The target is the zinc finger CGNR domain-containing protein from Actinomycetes, possibly only one domain of it.

Target sequence: MTTPTDPALEFPFLGGRPCLDFVATLGKRHATPVERIPDPAALARWITEAGLAAGDGPVPVAVRNLAEARSLREAVHRVLRAAMARREPEEADVALVNEVAARPDLAPQLGPRHWTARHPARAALATVARDAVLLVGGPLLERVKECGNPDCSLLFLDDSQARRRRWCSMERCGNLAKVAGYRSRNRAAAAP

The binder is a 64-residue minibinder, and this starting design was the first incumbent, the design each new variant had to beat.

Starting binder sequence: GILKKIEKIQDSIEDAIYAIDLALIAIDENSKKGKKAKKELRKIKKELFEAWQKLDKIYEKLAQ

Computed backbone of the complex, before any changes:
């Protein structure tokens, strides 16, 4: 099992929901985007790291599964953005999300194997699409926010008590913003 | 066409892998026969996955 050598290709898993972690596989959407699932092996790794792998061995991910995953990811992202802005999402995007969500998903199991599925890659995508339907159509949509770092673009579920979380995490983006703010204030204060 | 036929073969291999996973759960690993059967089934599963990967490469080449 190979880990990516480029840290930018590591999966952040900071969204708090499977569908949010899935859309995060395209990073830095407001800048030069980072494709974190460039090939079927990367998608198999994401499915495993997301805790969505059925069976004990490598998840079989075909090139056609990757193509569908990328289409689904962008449809989920557009539906989420539209819903967050209280706009109607595109009919084609809703249709794709609904179609995938209606497929056989991961079947939960008691015991050491948490999931079973005949077609593990398709089932993982169905599970992610179902999570997107439940999030967008449910009361938690109002807690979905975009990270306050303009270079980040991650969407996350704000589960904090005050509902005032600004960053995908303090470790990733919150501390960078605080350090940048401190340096900017010091530079301005030092100016004549 | 041919891409649909390759897809169907890959789906059949996934069904076989699924059946092997069910057998691995059911086999008594505390017996000598059970331990040997599990080892052999895991080897077959690996060979099926390797064949599946070769089919995916053929699919990719034909789809471009």
């Amino acid at each position: 099992m190979t880990t990516p050598t480029d840290p930018a290709l590591e999966f952040p898993f900071l969204g708090g929901r499977p569908c949010l972690d899935f859309v995060a596989t395209l990073g830095k959407r407001h800048a030069t985007p980072v494709e974190r699932i460039p090939d079927p092996a990367a998608l198999a790794r994401w499915i495993t790291e997301a805790g969505l792998a059925a069976g004990d061995g490598p998840v079989p991910v075909a090139v056609r599964n990757l193509a569908e995953a990328r289409s689904l990811r962008e449809a989920v992202h557009r539906v989420l953005r539209a819903a967050m802005a209280r706009r109607e999402p595109e009919e084609a995007d809703v249709a794709l999300v609904n179609e995938v969500a209606a497929r056989p998903d991961l079947a939960p199991q008691l015991g050491p194997r948490h999931w079973t599925a005949r077609h593990p890659a398709r089932a993982a995508l169905a599970t992610v699409a179902r999570d997107a339907v439940l999030l967008v159509g449910g009361p938690l949509l109002e807690r979905v926010k975009e990270c306050g770092n303009p270079d980040c673009s991650l969407l996350f579920l704000d589960d904090s008590q005050a509902r005032r979380r600004r960053w995908c995490s303090m470790e990733r983006c919150g501390n960078l913003a605080k350090v940048a703010g401190y340096r900017s204030r010091n530079r301005a204060a030092a100016a004549p | 066409g041919i891409l649909k036929k390759i897809e169907k073969i890959q789906d059949s291999i996934e069904d076989a892998i699924y059946a092997i996973d069910l057998a691995l759960i059911a086999i008594d690993e505390n017996s000598k026969k059970g331990k040997k059967a599990k080892k052999e089934l895991r080897k077959i599963k690996k060979e099926l996955f390797e064949a599946w990967q070769k089919l995916d490469k053929i699919y990719e080449k034909l789809a471009q």

Every structure and every change in binding described here was computed, not measured.

Introduced into the incumbent, K45F was predicted to produce no net change in binding to the target. Lys45 sits on the binder's second helix, where it made only light contact with the target's Asp56 and Gly57. Phe45 settled more firmly against Gly57 and Pro58. Elsewhere, the binder's Glu14 gained a salt bridge with the target's Arg122, while its Glu7 lost one with Arg64. An aromatic ring suits a proline, but the new contact probably replaced a charged side chain that was already well placed near an acidic residue, leaving little net benefit. The incumbent stayed as it was.

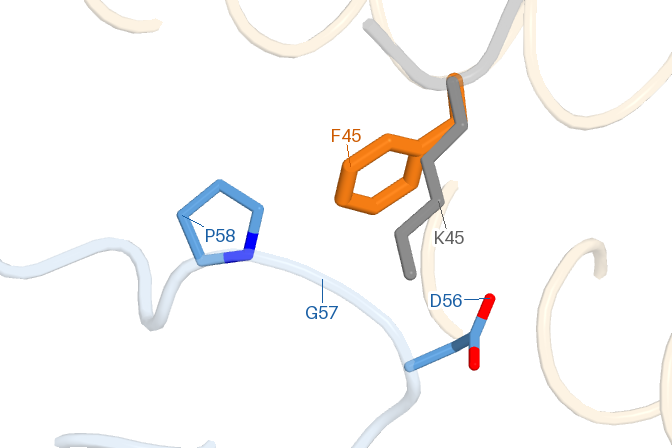
Close-up of K45F, with the old side chain in gray, the new one in orange and the target's Asp56, Gly57 and Pro58 in blue. Each close-up shows one of several predicted models, with close polar atoms joined by dashes; the text goes by what most predictions agree on, which may be fewer bonds.

Carrying W52L + Y59V, the binder was probably a much weaker one than the incumbent. Both residues are on the second helix. Trp52 lay against the target's Pro60, Val61 and Ala62, and Tyr59 against Val63 and Arg64. The variant gave no reliable bound structure, so there are no new contacts to compare. Both replacements swapped a large aromatic side chain for a smaller aliphatic one, and the likely cost was lost contact surface. Since they were made together, the loss can't be assigned to either one. Neither was kept.

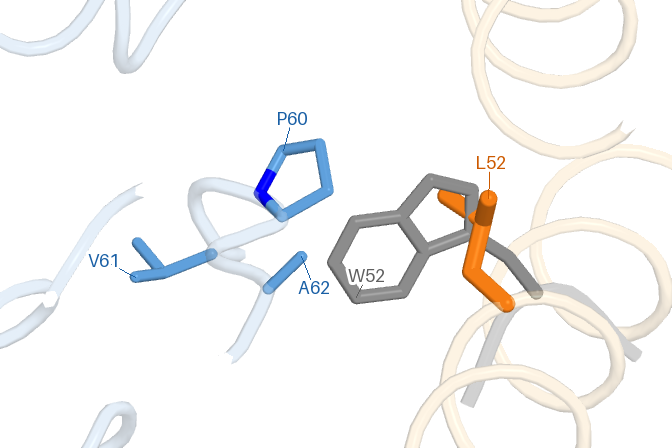
Close-up of W52L beside the target's Pro60, Val61 and Ala62.

Of the two, the incumbent and the D56W variant, the better predicted binder of the target was the incumbent, by a wide margin. The binder's Asp56, on the second helix, touched the target's Ala62 and Val63 and hydrogen-bonded to the backbone of Val63. With Trp there, the model could not place the complex with any confidence. Trp is much bulkier than Asp and carries no charge, so it probably could not fill the same small, polar role. Asp56 was retained.

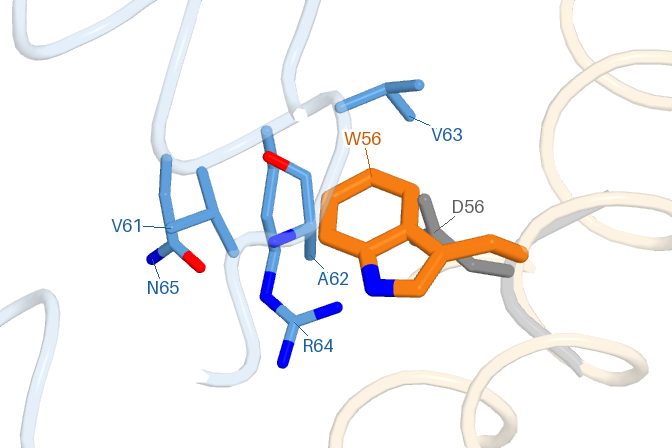
D56W laid onto the earlier design's pose, near the target's Val61, Ala62, Val63, Arg64 and Asn65.

Binding-wise, the I25E + D56N variant was predicted to be impaired. On the first helix, Ile25 had rested against the target's Arg113, and Glu25 formed a salt bridge with it instead. On the second helix, Asn56 kept its contacts with Ala62 and Val63 and hydrogen-bonded to the backbone of both Val61 and Val63. Judged by those contacts alone, neither replacement looks harmful. The binder's Gln10 did lose its hydrogen bond to Arg64, but that is a thin explanation, and the pair leaves open which replacement did the damage. The incumbent was unchanged.

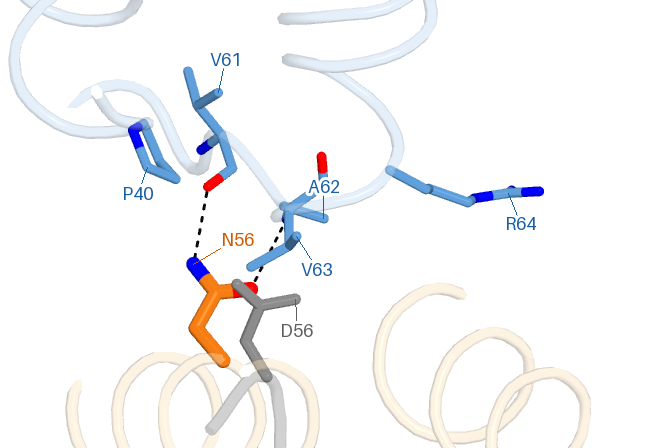
Close-up of D56N with the target's Pro40, Val61, Ala62, Val63 and Arg64.

D15Q on the binder: predicted binding flat against the incumbent. Asp15, on the first helix, held a salt bridge with the target's Arg118. Gln15 has no charge to offer, and it only grazed Arg118 and His119. Meanwhile the neighboring Glu14 picked up a salt bridge with Arg122, which may have made up for the lost one. The replacement was not carried forward.

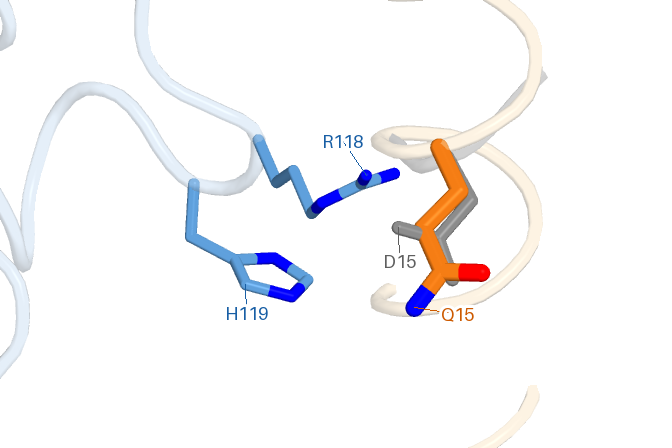
Close-up of D15Q beside the target's Arg118 and His119.

For E14H, the predicted change in binding was a decrease, and a plain one. Glu14, on the first helix, hydrogen-bonded to the target's His119. His14 instead lay against Pro60 and His119. Two salt bridges also vanished: the one from the binder's Glu7 to Arg64 and the one from its Asp11 to Arg122. This part of the target is rich in arginine, so removing an acidic side chain here probably weakened the charge match. Glu14 stayed.

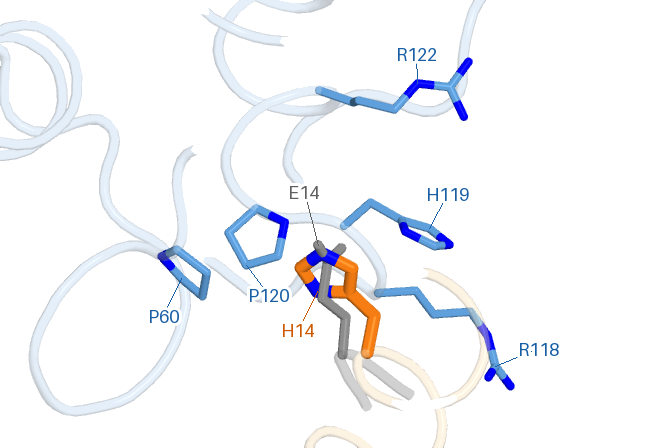
Close-up of E14H near the target's Pro60, Arg118, His119, Pro120 and Arg122.

Introduced into the incumbent, K32E + W52D was predicted to produce a loss in binding to the target. Residue 32, on the second helix, had no steady contact with the target as either Lys or Glu. At position 52, the broad contact of Trp with Pro60, Val61 and Ala62 shrank to a slight touch on Pro60. A small charged side chain is a poor match for that nonpolar surface, which probably accounts for much of the loss, though K32E was never tested alone. The binder's Gln10 also lost its hydrogen bond to Arg64, while the backbone of Glu7 gained one to the same residue. Neither replacement was adopted.

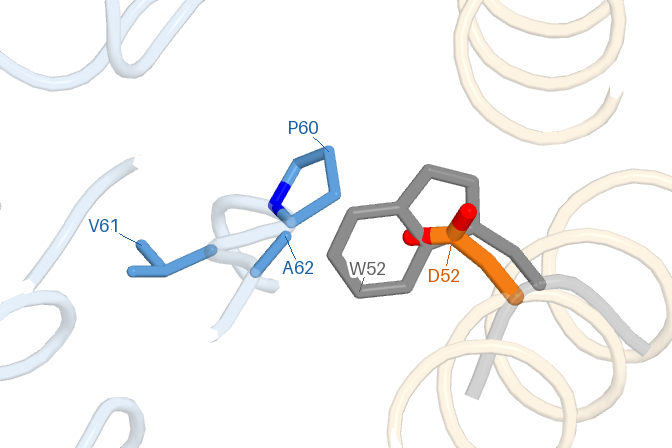
Close-up of W52D with the target's Pro60, Val61 and Ala62.

Carrying E7S, the binder was probably no different from the incumbent. Glu7, near the start of the first helix, both touched the target's Arg64 and formed a salt bridge with it. Ser7 kept the touch but, being uncharged, not the salt bridge. The binder's Asp11 also pairs with Arg64 in the incumbent, so the charge from Glu7 may be partly redundant. The design to beat was still the starting one.

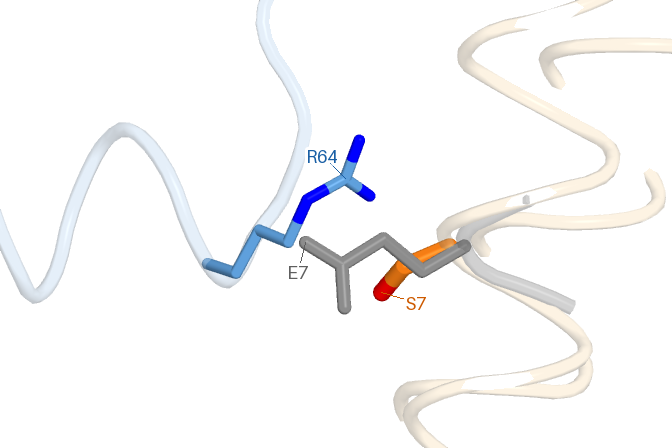
Close-up of E7S beside the target's Arg64.

Of the two, the incumbent and the E60K variant, the better predicted binder was neither. Residue 60 lies late in the second helix, and both Glu and Lys rested against the target's Val63. The salt bridge between the binder's Glu7 and Arg64 disappeared, at no visible cost. The contact with Val63 probably depends on the length of the side chain more than on its charge. The incumbent kept Glu60.

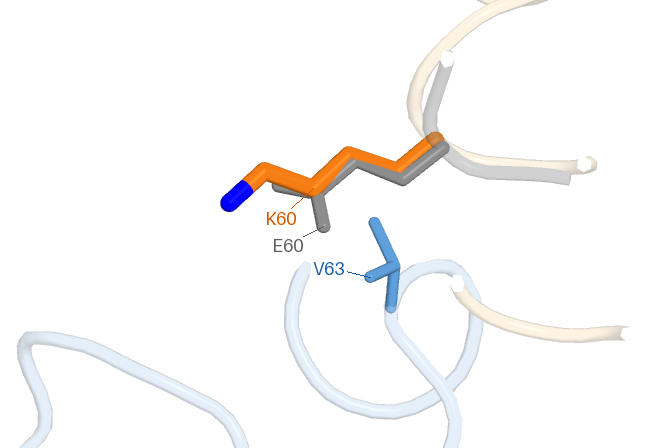
Close-up of E60K beside the target's Val63.

Binding-wise, the Q10D + D11N variant was predicted to be badly impaired. On the first helix, Gln10 hydrogen-bonded to the target's Arg64, while Asp11 formed salt bridges with Arg64 and Arg122 and lay against His119. No trustworthy bound structure came out for the variant. Asn11 is neutral and could not have kept the salt bridges of Asp11, a likely contributor to the loss. Still, the two replacements came together, and their shares can't be separated. Both original residues stayed.

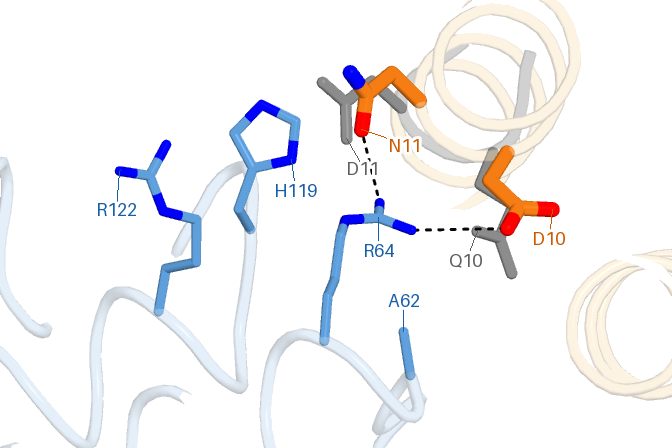
Close-up of Q10D + D11N near the target's Ala62, Arg64, His119 and Arg122.

Y18R + L24A on the binder: predicted binding far down against the incumbent. Both residues are on the first helix. Tyr18 lay against the target's Ala117 and Arg118, and Leu24 made slight contact with Arg113. The variant's pose was too uncertain to read. Arg18 would have brought a positive charge close to the target's own Arg118, so repulsion is a reasonable suspicion, but L24A may have contributed too. The incumbent was left alone.

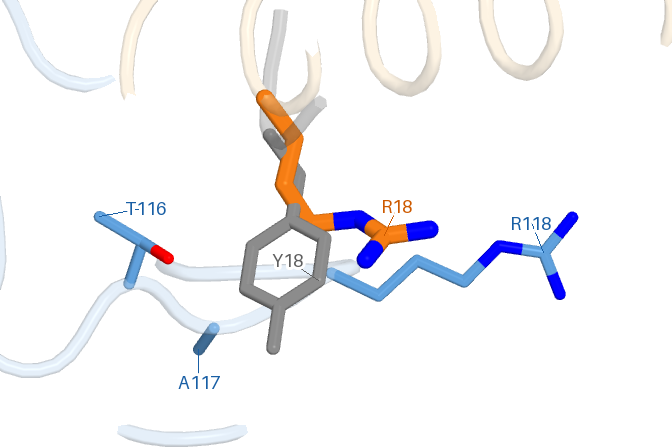
Close-up of Y18R with the target's Thr116, Ala117 and Arg118.

For E14Q, the predicted change in binding was also a decrease. Gln is close to Glu in size but neutral. The hydrogen bond from Glu14 to the target's His119 gave way to faint contacts with Pro60, Arg118, His119 and Pro120. As with E14H, the salt bridges from the binder's Glu7 to Arg64 and from its Asp11 to Arg122 were lost. Because the size hardly changed, the missing negative charge is the likeliest reason for the loss. Glu14 remained in the incumbent.

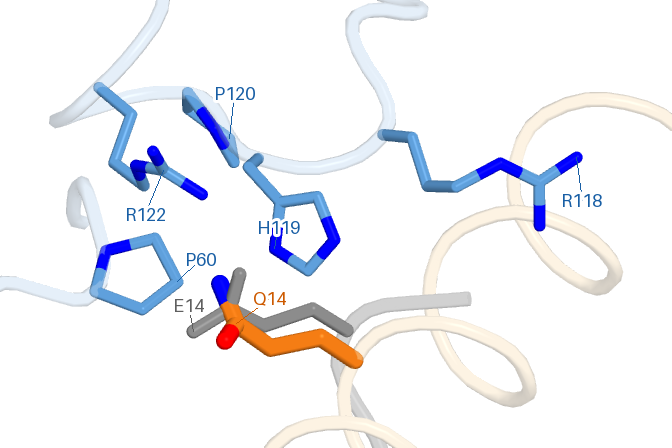
Close-up of E14Q near the target's Pro60, Arg118, His119, Pro120 and Arg122.

Introduced into the incumbent, W52F was predicted to produce a gain in binding to the target. Phe52 touched the same three target residues as Trp52 had: Pro60, Val61 and Ala62. The salt bridge between the binder's Glu7 and Arg64 was lost. Nothing in these contacts explains the improvement. They show only that a smaller aromatic ring can cover the same nonpolar patch. W52F was carried forward, and the design containing it became the new incumbent.

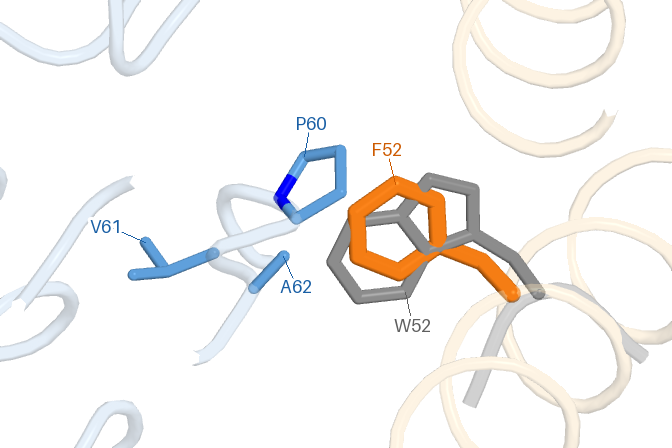
Close-up of W52F with the target's Pro60, Val61 and Ala62.

Carrying K45Y, the binder was probably no different from the new incumbent. In that design, Lys45 hydrogen-bonded to the backbone of the target's Asp56. Tyr45 bonded to the backbone of Gly57 instead and lay against Gly57 and Pro58. On the first helix, the binder's Glu14 gained contact with Pro60, and its Asp21 reached Gly55 and the backbone of Asp56. These extra contacts brought no predicted benefit, perhaps because Lys45 was already doing a comparable job. Lys45 stayed.

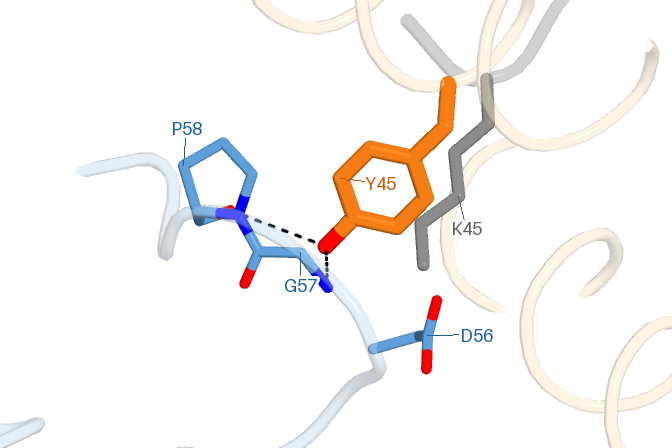
Close-up of K45Y near the target's Asp56, Gly57 and Pro58.

Of the two, the incumbent and the I17Q + I25D variant, the better predicted binder of the target was the variant. Both positions are on the first helix. Ile17 had no steady contact with the target, and Gln17 only brushed Pro60. At position 25, contact between Ile and the target's Arg113 became a salt bridge from Asp. The binder's Asp21 also gained contact with Gly55 and a hydrogen bond to the backbone of Asp56, and its Leu24 came to rest on Asp56. Pairing an acid with Arg113 may have helped, but I25E made the same kind of salt bridge in a variant that lost binding alongside D56N, so the pairing guarantees nothing. The share due to I17Q is unknown. Both replacements joined W52F in the incumbent.

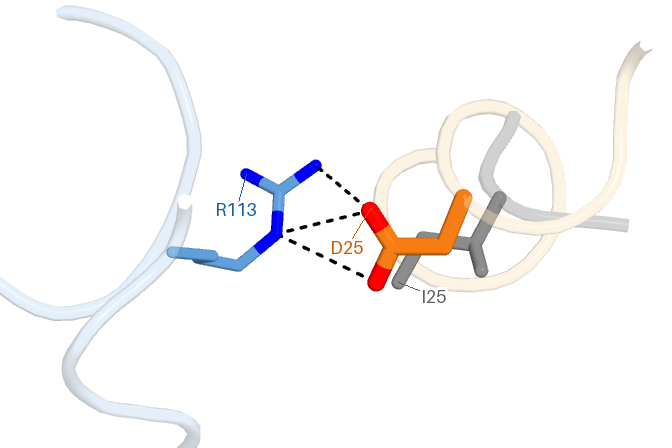
Close-up of I25D beside the target's Arg113.

Binding-wise, the F49V + D56F variant was predicted to be severely impaired. Both residues are on the second helix. Phe49 lay against the target's Pro58 and Pro60, while the binder's Asp56 touched Ala62 and Val63 and hydrogen-bonded to the backbone of Val63. The variant gave no dependable pose. Val offers less surface to the prolines, and Phe has no polar group to replace that of Asp. Either could have hurt, and the pair doesn't say which mattered more. The incumbent kept both original residues.

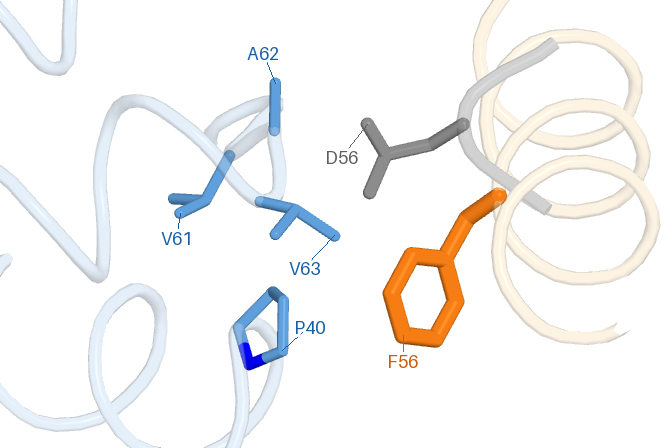
Close-up of D56F with the target's Pro40, Val61, Ala62 and Val63.

The overall best was therefore the starting design with I17Q + I25D + W52F, predicted to bind far better than the start, with a confidently modelled interface.

Final binder sequence: GILKKIEKIQDSIEDAQYAIDLALDAIDENSKKGKKAKKELRKIKKELFEAFQKLDKIYEKLAQ

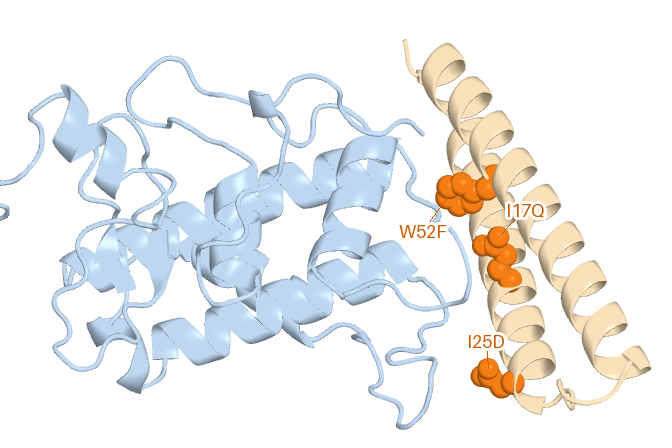
The whole final complex, with the target in pale blue, the binder in pale orange and the side chains that differ from the start as orange spheres.

The predictions favor a binder that presents two different faces to this target. The first helix should bring acidic side chains to a surface rich in arginine: Asp11 to Arg64 and Arg122, Glu14 to His119 and Arg122, and Asp21 and Asp25 to Arg113. Glu14 has the clearest support, since both His and Gln lowered predicted binding there. Not every charge counted equally, as Glu7 and Asp15 could each be neutralized at no predicted cost. Tyr18 belongs beside Ala117 and Arg118, and an arginine there looks risky, though it was tried only together with L24A.

The second helix should bring aromatic side chains to the nonpolar stretch from Pro58 to Val63. Phe49, Phe52 and Tyr59 fill that role, and at position 52 Phe was predicted to do better than Trp. Leu and Asp at that position appeared only in losing pairs. The binder's Asp56 should stay small and polar to reach the backbone of Val63: Trp alone was very costly, Phe failed alongside F49V, and Asn remains unresolved because it came with I25E. Positions 45 and 60 tolerated quite different side chains, so they offer room for other needs. What to avoid, on these predictions, is losing the acid at position 14, putting a bulky aromatic at position 56, or assuming that an added contact will bring stronger binding.